Target, a bacterial SnoaL-like domain-containing protein: MSQQHLVDACRKAFTGFGRNDRSDLVAALADDVVFEFSDSLPYGGAYTGKEEFLAFWAHVYKEYEYFNYDARVVVESDGYIFVPVVARAKTKTGFSMENEHLFLFKVSDGKITYGRIYADTARGRDVLEGREPRRYPKLVLS

Starting nanobody: QVQLVESGGGLVQAEGSLRLSCLVSGDLLRKNGLGWYRQAPGKQREFVARISARGNTKYADSVRGRFTISKDNSKKTLYLQMGSLQPEDTAVYYCRLLGVNSYWGQGTQVTVSS

Structure prediction before any mutation:
């Protein structure tokens, strides 16, 4: 079963430079998809189903004026899709960060059944607490 | 270790009620979505109901209005209240932990006689 449409959906979701077009990605989610982010930040935890997947972003936008991704690659292998990104974000209280993330998606029967963000949560905590981390001296994918 | 232990099944007459329980190890009930699935003889396992870590519920159309999923985090227990039971509800009922991988209990038999 070809995974190219899922790769394309991920590109649209993570390369829109603030347009945030996740419609194709949402269409590819399994009905019982689980999406996770570290519970060390206020919007973390487990989200179940398509509706809660969308609600994750609503929780993020409670804290941030913007949160934009810049993906360079989308890698698919053995039923997984990996999307390393650089996030650029600003809290509603005015503190900015760069934050390297890795999105992991698990694929089964042409649908995404699981997703997880790996992120530099210390940088996220810093901006939420009113501190700005230094810009990265070197980005892994530039 | 993930442990899911179902109980509360049994034999019941049509139009009767049962409450199934699933004891969930650790803090998994609070932090994860869980669900009930069932498998009748000769059929594939099918979705019955789920509850997310955040409390949002979803039901299969065939049980909506008759079954209620709930949980009690202090007792580490997931529940399925089954009402207006019909012979077609006869199945082994399984508790499932949702996530990157699925974990299943061993199941509890529900038999609805006419």
């Amino acid at each position: 079963m070809s995974q190219q449409h899922l790769v394309d959906a991920c590109r649209k979701a993570f390369t829109g430079f603030g347009r945030n077009d996740r419609s194709d990605l949402v269409a590819a989610l399994a009905d019982d998809v689980v999406f996770e982010f570290s519970d060390s930040l206020p919007y973390g935890g487990a989200y179940t189903g398509k509706e809660e997947f969308l609600a994750f972003w609503a929780h993020v936008y409670k804290e941030y004026e913007y949160f934009n991704y810049d993906a360079r690659v989308v890698v698919e292998s053995d039923g997984y899709i990996f999307v390393p990104v650089v996030a650029r974000a600003k809290t509603k209280t005015g503190f900015s960060m760069e934050n390297e993330h890795l999105f992991l998606f698990k694929v089964s029967d042409g649908k995404i059944t699981y997703g997880r963000i790996y992120a530099d949560t210390a940088r996220g905590r810093d901006v939420l607490e009113g501190r700005e981390p230094r810009r990265y001296p070197k980005l892994v994918l530039s | 270790q993930v442990q899911l232990v179902e109980s509360g099944g049994g034999l019941v007459q049509a139009e009767g009620s049962l409450r199934l329980s699933c004891l969930v190890s650790g803090d998994l009930l609070r932090k994860n979505g869980l669900g009930w699935y069932r498998q009748a003889p000769g059929k594939q396992r099918e979705f019955v109901a789920r509850i997310s870590a955040r409390g949002n519920t979803k039901y299969a159309d065939s049980v909506r209005g008759r079954f209620t999923i709930s949980k009690d985090n202090s007792k580490k227990t997931l529940y399925l209240q089954m009402g207006s039971l019909q012979p077609e509800d006869t199945a082994v009922y399984y508790c499932r932990l949702l996530g990157v991988n699925s974990y299943w209990g061993q199941g509890t038999q529900v038999t609805v006689s006419s």

The site spans several target strands and loops and the helix bearing E52. It is largely acidic, and the nanobody's K31, R50, K58 and R96 begin in salt bridges with target aspartates. CDR2 gathers around target Y47 and E52, while CDR3 reaches target K106 and Y114. Numbering runs sequentially along each chain.

Nothing here is measured: the structures are predictions, and each binding change reflects how a model rates the variant's interface.

## Variant 1: position 32

Mutating N to Y at position 32, in CDR1, improves predicted binding. The asparagine only grazes target E36, whereas tyrosine hydrogen-bonds to it and packs against both E36 and A46. A longer side chain with a ring and a hydroxyl seems well suited to this gap. Y32 joins the running best.

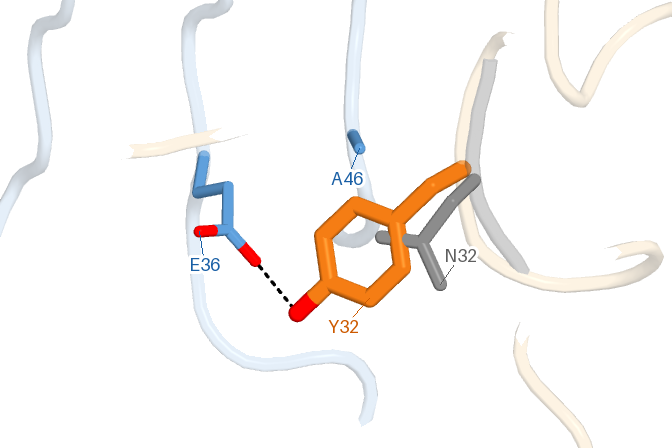
N to Y at position 32 beside target E36 and A46, with the old side chain gray, the new one orange and target residues blue. Each close-up shows one of several predicted models, with close polar atoms joined by dashes; a bond that most other predictions lack is treated as absent in the text.

## Variant 2: positions 32, 99 and 100

Y to R at position 32, G to M at 99 and V to L at 100 together make the modelled interaction much weaker. R32 forms a salt bridge with target E36, but gives up the ring's packing and sits near the like-charged target R116. In CDR3, M99 makes little contact and L100 adds packing on target K106. Elsewhere, binder R50 loses its salt bridge to target D31, and binder N101 its hydrogen bond to K106. The blame cannot be assigned to one mutation.

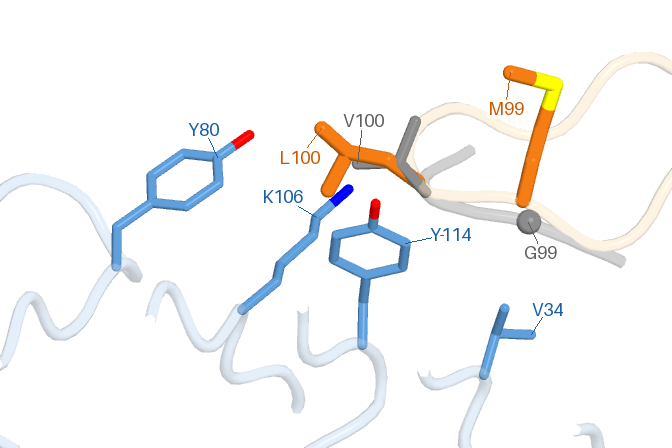
V to L at 100 and G to M at 99, with target V34, Y80, K106 and Y114.

## Variant 3: positions 50, 98 and 100

With R to P at position 50, L to I at 98 and V to I at 100, the design underperforms badly in silico. The model cannot place it reliably, so there are no new contacts to read. Proline removes the arginine's bonds to target D31 and could distort the binder's strand, making it a plausible but unproven culprit.

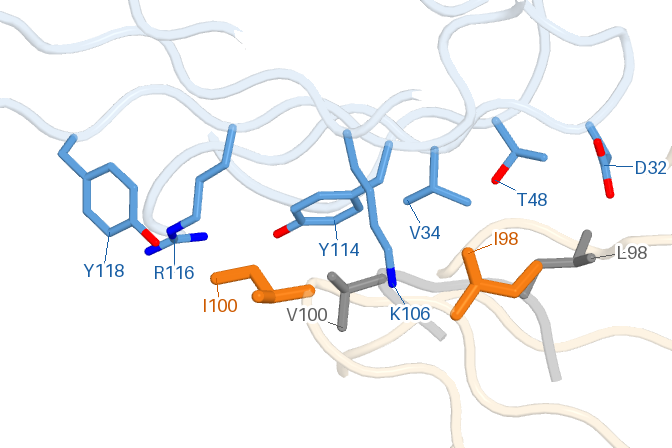
V to I at 100 and L to I at 98, near target D32, V34, T48, K106 and Y114.

## Variant 4: position 99

G to D at position 99 is predicted to diminish binding. Glycine sits lightly against target V34 and Y114, while aspartate brings a negative charge close to target E36. That repulsion probably outweighs the bonds binder R54 gains with target E52 and the A46 backbone.

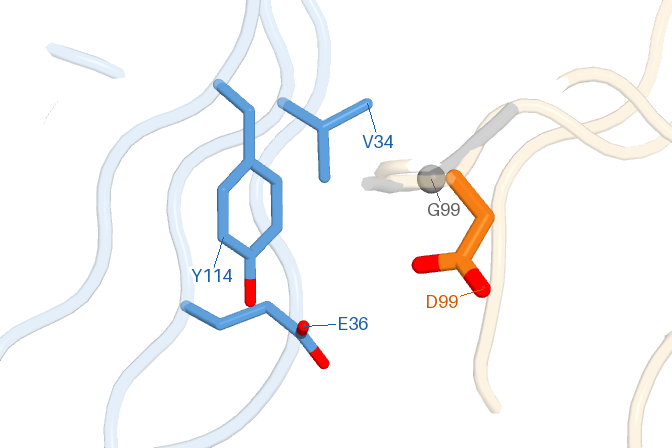
G to D at 99, with target V34, E36 and Y114.

## Variant 5: positions 98 and 99

The pairing of L to F at position 98 and G to S at 99 outperforms the running best in silico. Where leucine only brushed the surface, F98 packs on target D32 and T48. S99 stays as peripheral as glycine, so the broad ring is the likelier contributor, though it is not tested alone.

Binder R54 gains a hydrogen bond to the target's A46 backbone. The improvement comes despite binder R50 and K58 losing their salt bridges to target D31, and V100 its backbone bond to target K106. Both mutations carry forward.

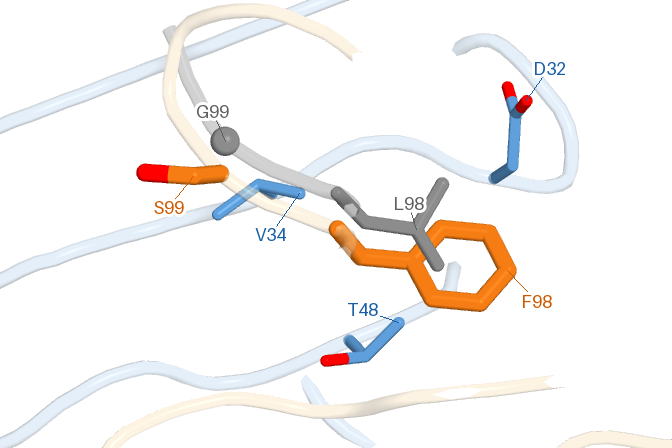
L to F at 98 and G to S at 99, with target D32, V34 and T48.

## Variant 6: positions 56, 99 and 100

Predicted binding is reduced by N to A at position 56, S to K at 99 and V to L at 100. Alanine cannot keep the hydrogen bond to target E52, K99 finds no partner, and L100 adds packing on target K106. Salt bridges form elsewhere with target D31 and E52, but hydrogen bonds from binder R54 to target Y47 and binder N101 to K106 disappear. Extra charge pairs do not guarantee a better modelled interface.

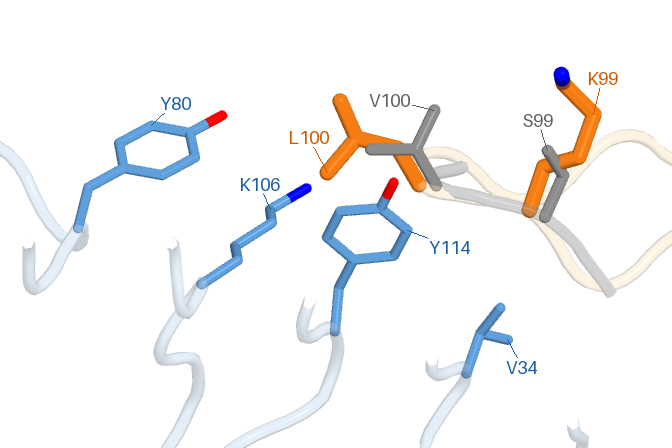
V to L at 100 and S to K at 99, with target V34, Y80, K106 and Y114.

## Variant 7: position 31

Swapping K to R at position 31 leaves predicted binding essentially unchanged. The lysine's original salt bridge to target D39 is already absent in the running best, and either side chain merely skims target A46. K31 stays.

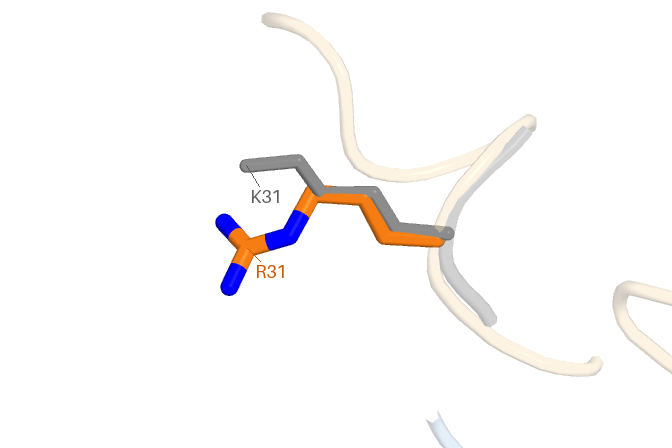
K to R at 31, with no target residue close enough to draw.

## Variant 8: position 32

Y to D at position 32 is inferior by the score. The tyrosine's hydrogen bond and packing vanish, leaving a carboxylate near target E36. Lost contact and charge repulsion both probably matter, and new contacts from binder R54 and V100 do not compensate.

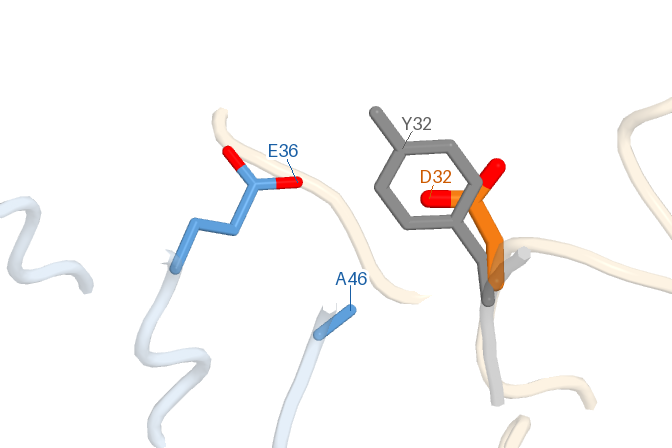
Y to D at 32, with target E36 and A46.

## Variant 9: positions 32, 52 and 99

Combining Y to R at position 32, S to K at 52 and S to E at 99 sharply reduces predicted binding. No trustworthy pose emerges. The mutations remove the tyrosine, replace a small hydrogen-bond partner of target E52 with a long chain, and put an acid where aspartate fared poorly. Any of these could contribute.

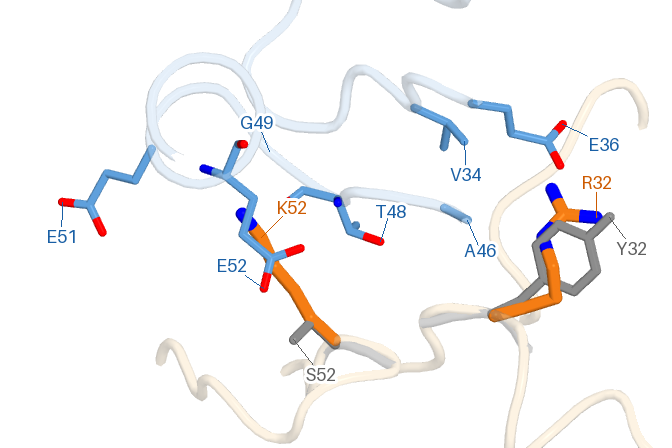
S to K at 52 and Y to R at 32, laid onto the earlier design's pose near target E36, A46 and E52.

## Variant 10: positions 33, 96 and 98

The modelled interaction gets far weaker with G to S at position 33, R to N at 96 and F to Y at 98. The binder's placement is uncertain, so explanations are tentative. Asparagine cannot reproduce the salt bridge from R96 to target D32, and the other mutations add atoms near target T48, where room may be limited.

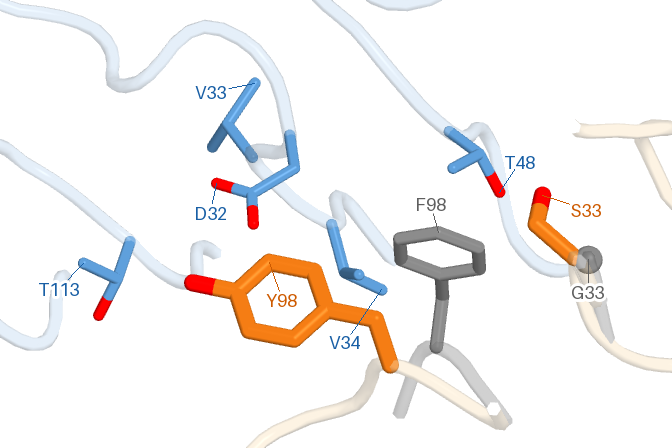
F to Y at 98 and G to S at 33, laid onto the earlier design's pose near target D32, V34 and T48.

## Variant 11: position 56

N to Y at position 56 performs about the same in silico. A hydrogen bond to target E52 gives way to packing against that residue, apparently an even trade. The running best keeps N56.

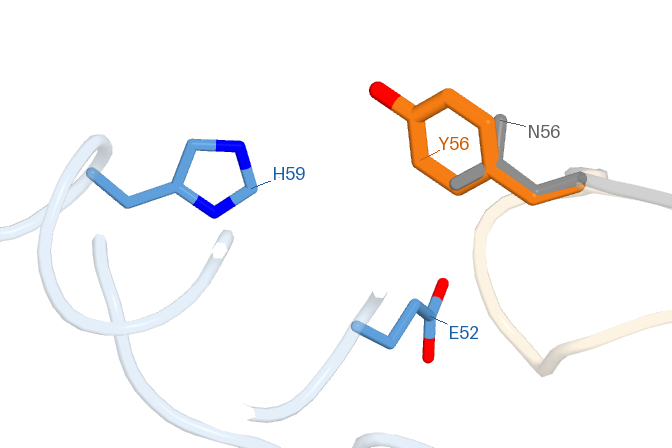
N to Y at 56, with target E52 and H59.

## Variant 12: positions 53, 96 and 98

A to S at position 53, R to Q at 96 and F to L at 98 are jointly predicted to diminish binding. S53 gains a hydrogen bond to the target's A46 backbone. However, neutral Q96 loses the salt bridge to target D32, and L98 packs on D32 but no longer on T48. These losses seem to outweigh the gain.

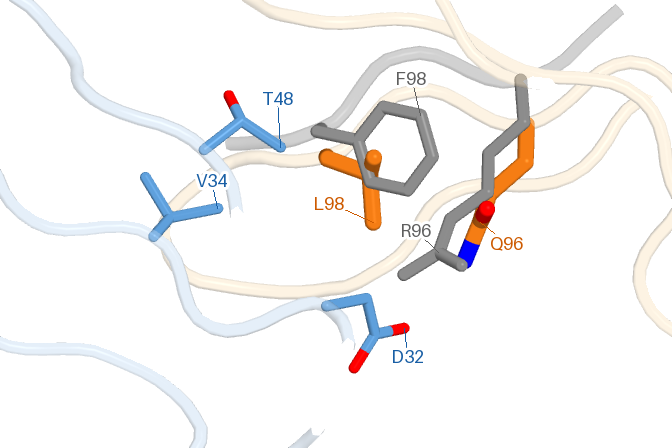
F to L at 98 and R to Q at 96, with target D32, V34 and T48.

## Variant 13: positions 34, 55 and 100

With L to V at position 34, G to L at 55 and V to F at 100, the modelled interaction gets stronger. Valine at 100 packed only on target Y114. Phenylalanine spreads across target Y80, K106 and Y114, and its backbone hydrogen-bonds to K106. Tyrosine rings and a lysine's hydrocarbon stem make natural neighbors for an aromatic side chain.

Binder positions 34 and 55 make no stable target contact before or after, which points to F100, though indirect effects remain possible. Binder R50 and R54 each trade a hydrogen bond to the target backbone for packing, on T48 and E52 respectively. All three mutations enter the running best.

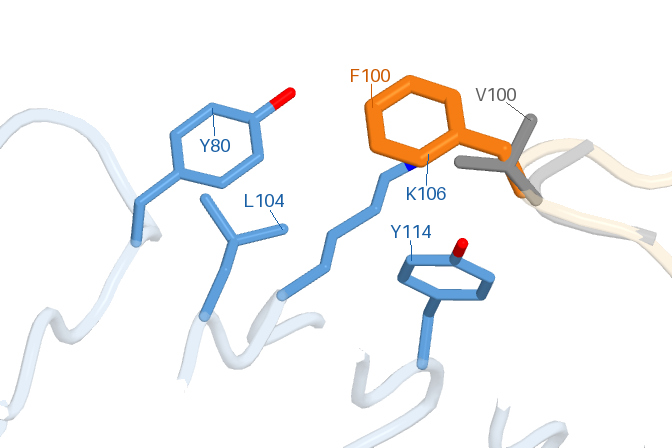
V to F at 100, with target Y80, L104, K106 and Y114.

## Variant 14: positions 33 and 101

G to L at position 33 plus N to W at 101 is far inferior by the score, and the model settles on no dependable pose. Leucine may crowd target T48, which the glycine just reaches, while tryptophan replaces an asparagine that hydrogen-bonds to target K106. Their effects cannot be separated.

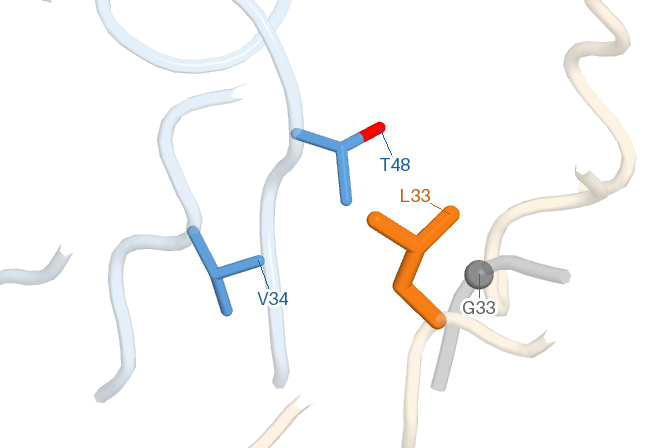
G to L at 33, with target V34 and T48.

## Variant 15: position 50

R to F at position 50 underperforms in silico. Both side chains pack on target T48, so the contacts do not explain the drop. Arginine's positive charge may help near target D31 and D32 even without a salt bridge.

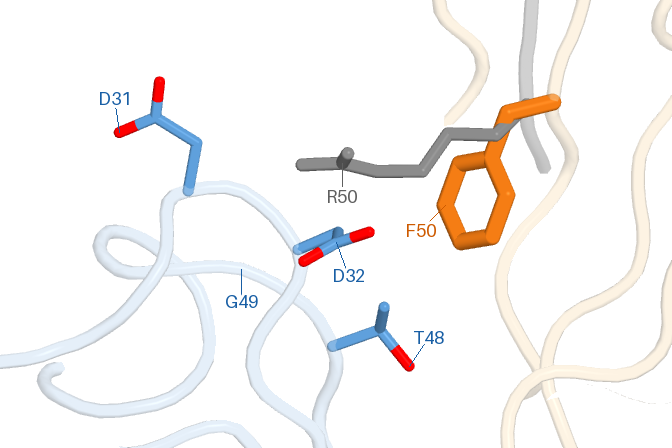
R to F at 50, with target D31, D32, T48 and G49.

## Variant 16: positions 32, 98 and 100

Changing Y to N at position 32, F to L at 98 and F to I at 100 reduces predicted binding. N32 has little hold on target E36, L98 loses target T48, and I100 keeps its backbone bond to target K106 but packs only on Y114. Binder R50 regains its bond to the target's D31 backbone, yet the result suggests that the rings matter as a group.

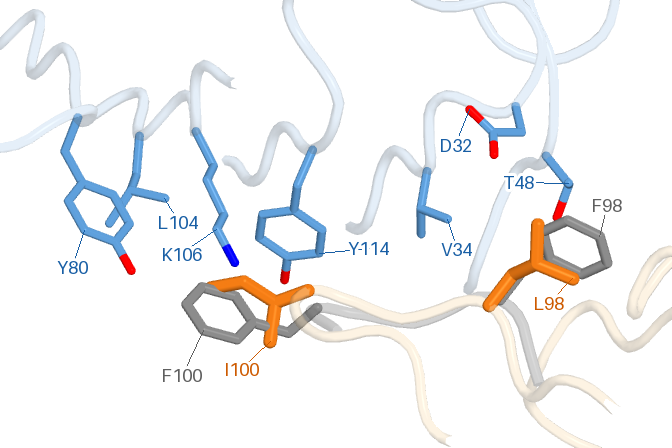
F to I at 100 and F to L at 98, with target D32, T48, Y80, K106 and Y114.

## What this target wants

The best design overall is variant 13, carrying Y32, V34, L55, F98, S99 and F100. Its predicted binding is far better than the starting nanobody's, and its modelled interface is confident.

Final sequence: QVQLVESGGGLVQAEGSLRLSCLVSGDLLRKYGVGWYRQAPGKQREFVARISARLNTKYADSVRGRFTISKDNSKKTLYLQMGSLQPEDTAVYYCRLFSFNSYWGQGTQVTVSS

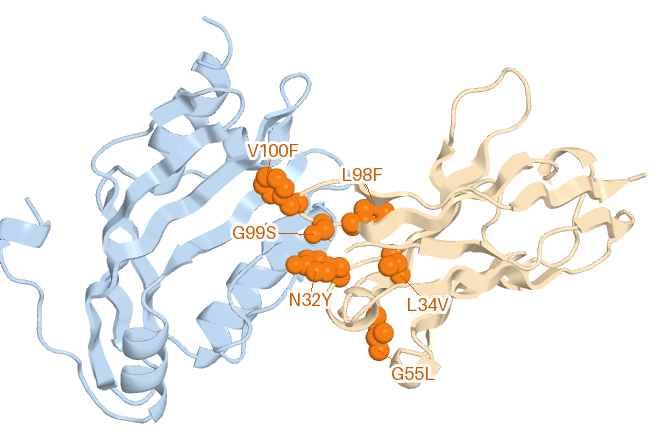
The final complex, with the target pale blue, the binder pale orange and side chains that differ from the start as orange spheres.

The predictions favor aromatic side chains at three binder positions: tyrosine at 32 against target E36 and A46, phenylalanine at 98 on target D32 and T48, and phenylalanine at 100 among target Y80, K106 and Y114. Only the tyrosine's benefit is shown in isolation.

Around these, they favor keeping the binder's polar contacts: R96 with target D32, S52 with target E52, R54 with target Y47 and the G44 backbone, and N101 with target K106. Position 50 prefers arginine to phenylalanine, while 56 accepts asparagine or tyrosine and 31 accepts lysine or arginine.

The clearest thing to avoid is an acid at binder position 32 or 99, close to target E36. Replacing the rings and enlarging binder G33 also look unfavorable, although the evidence at 33, 98 and 100 comes only from combined mutations.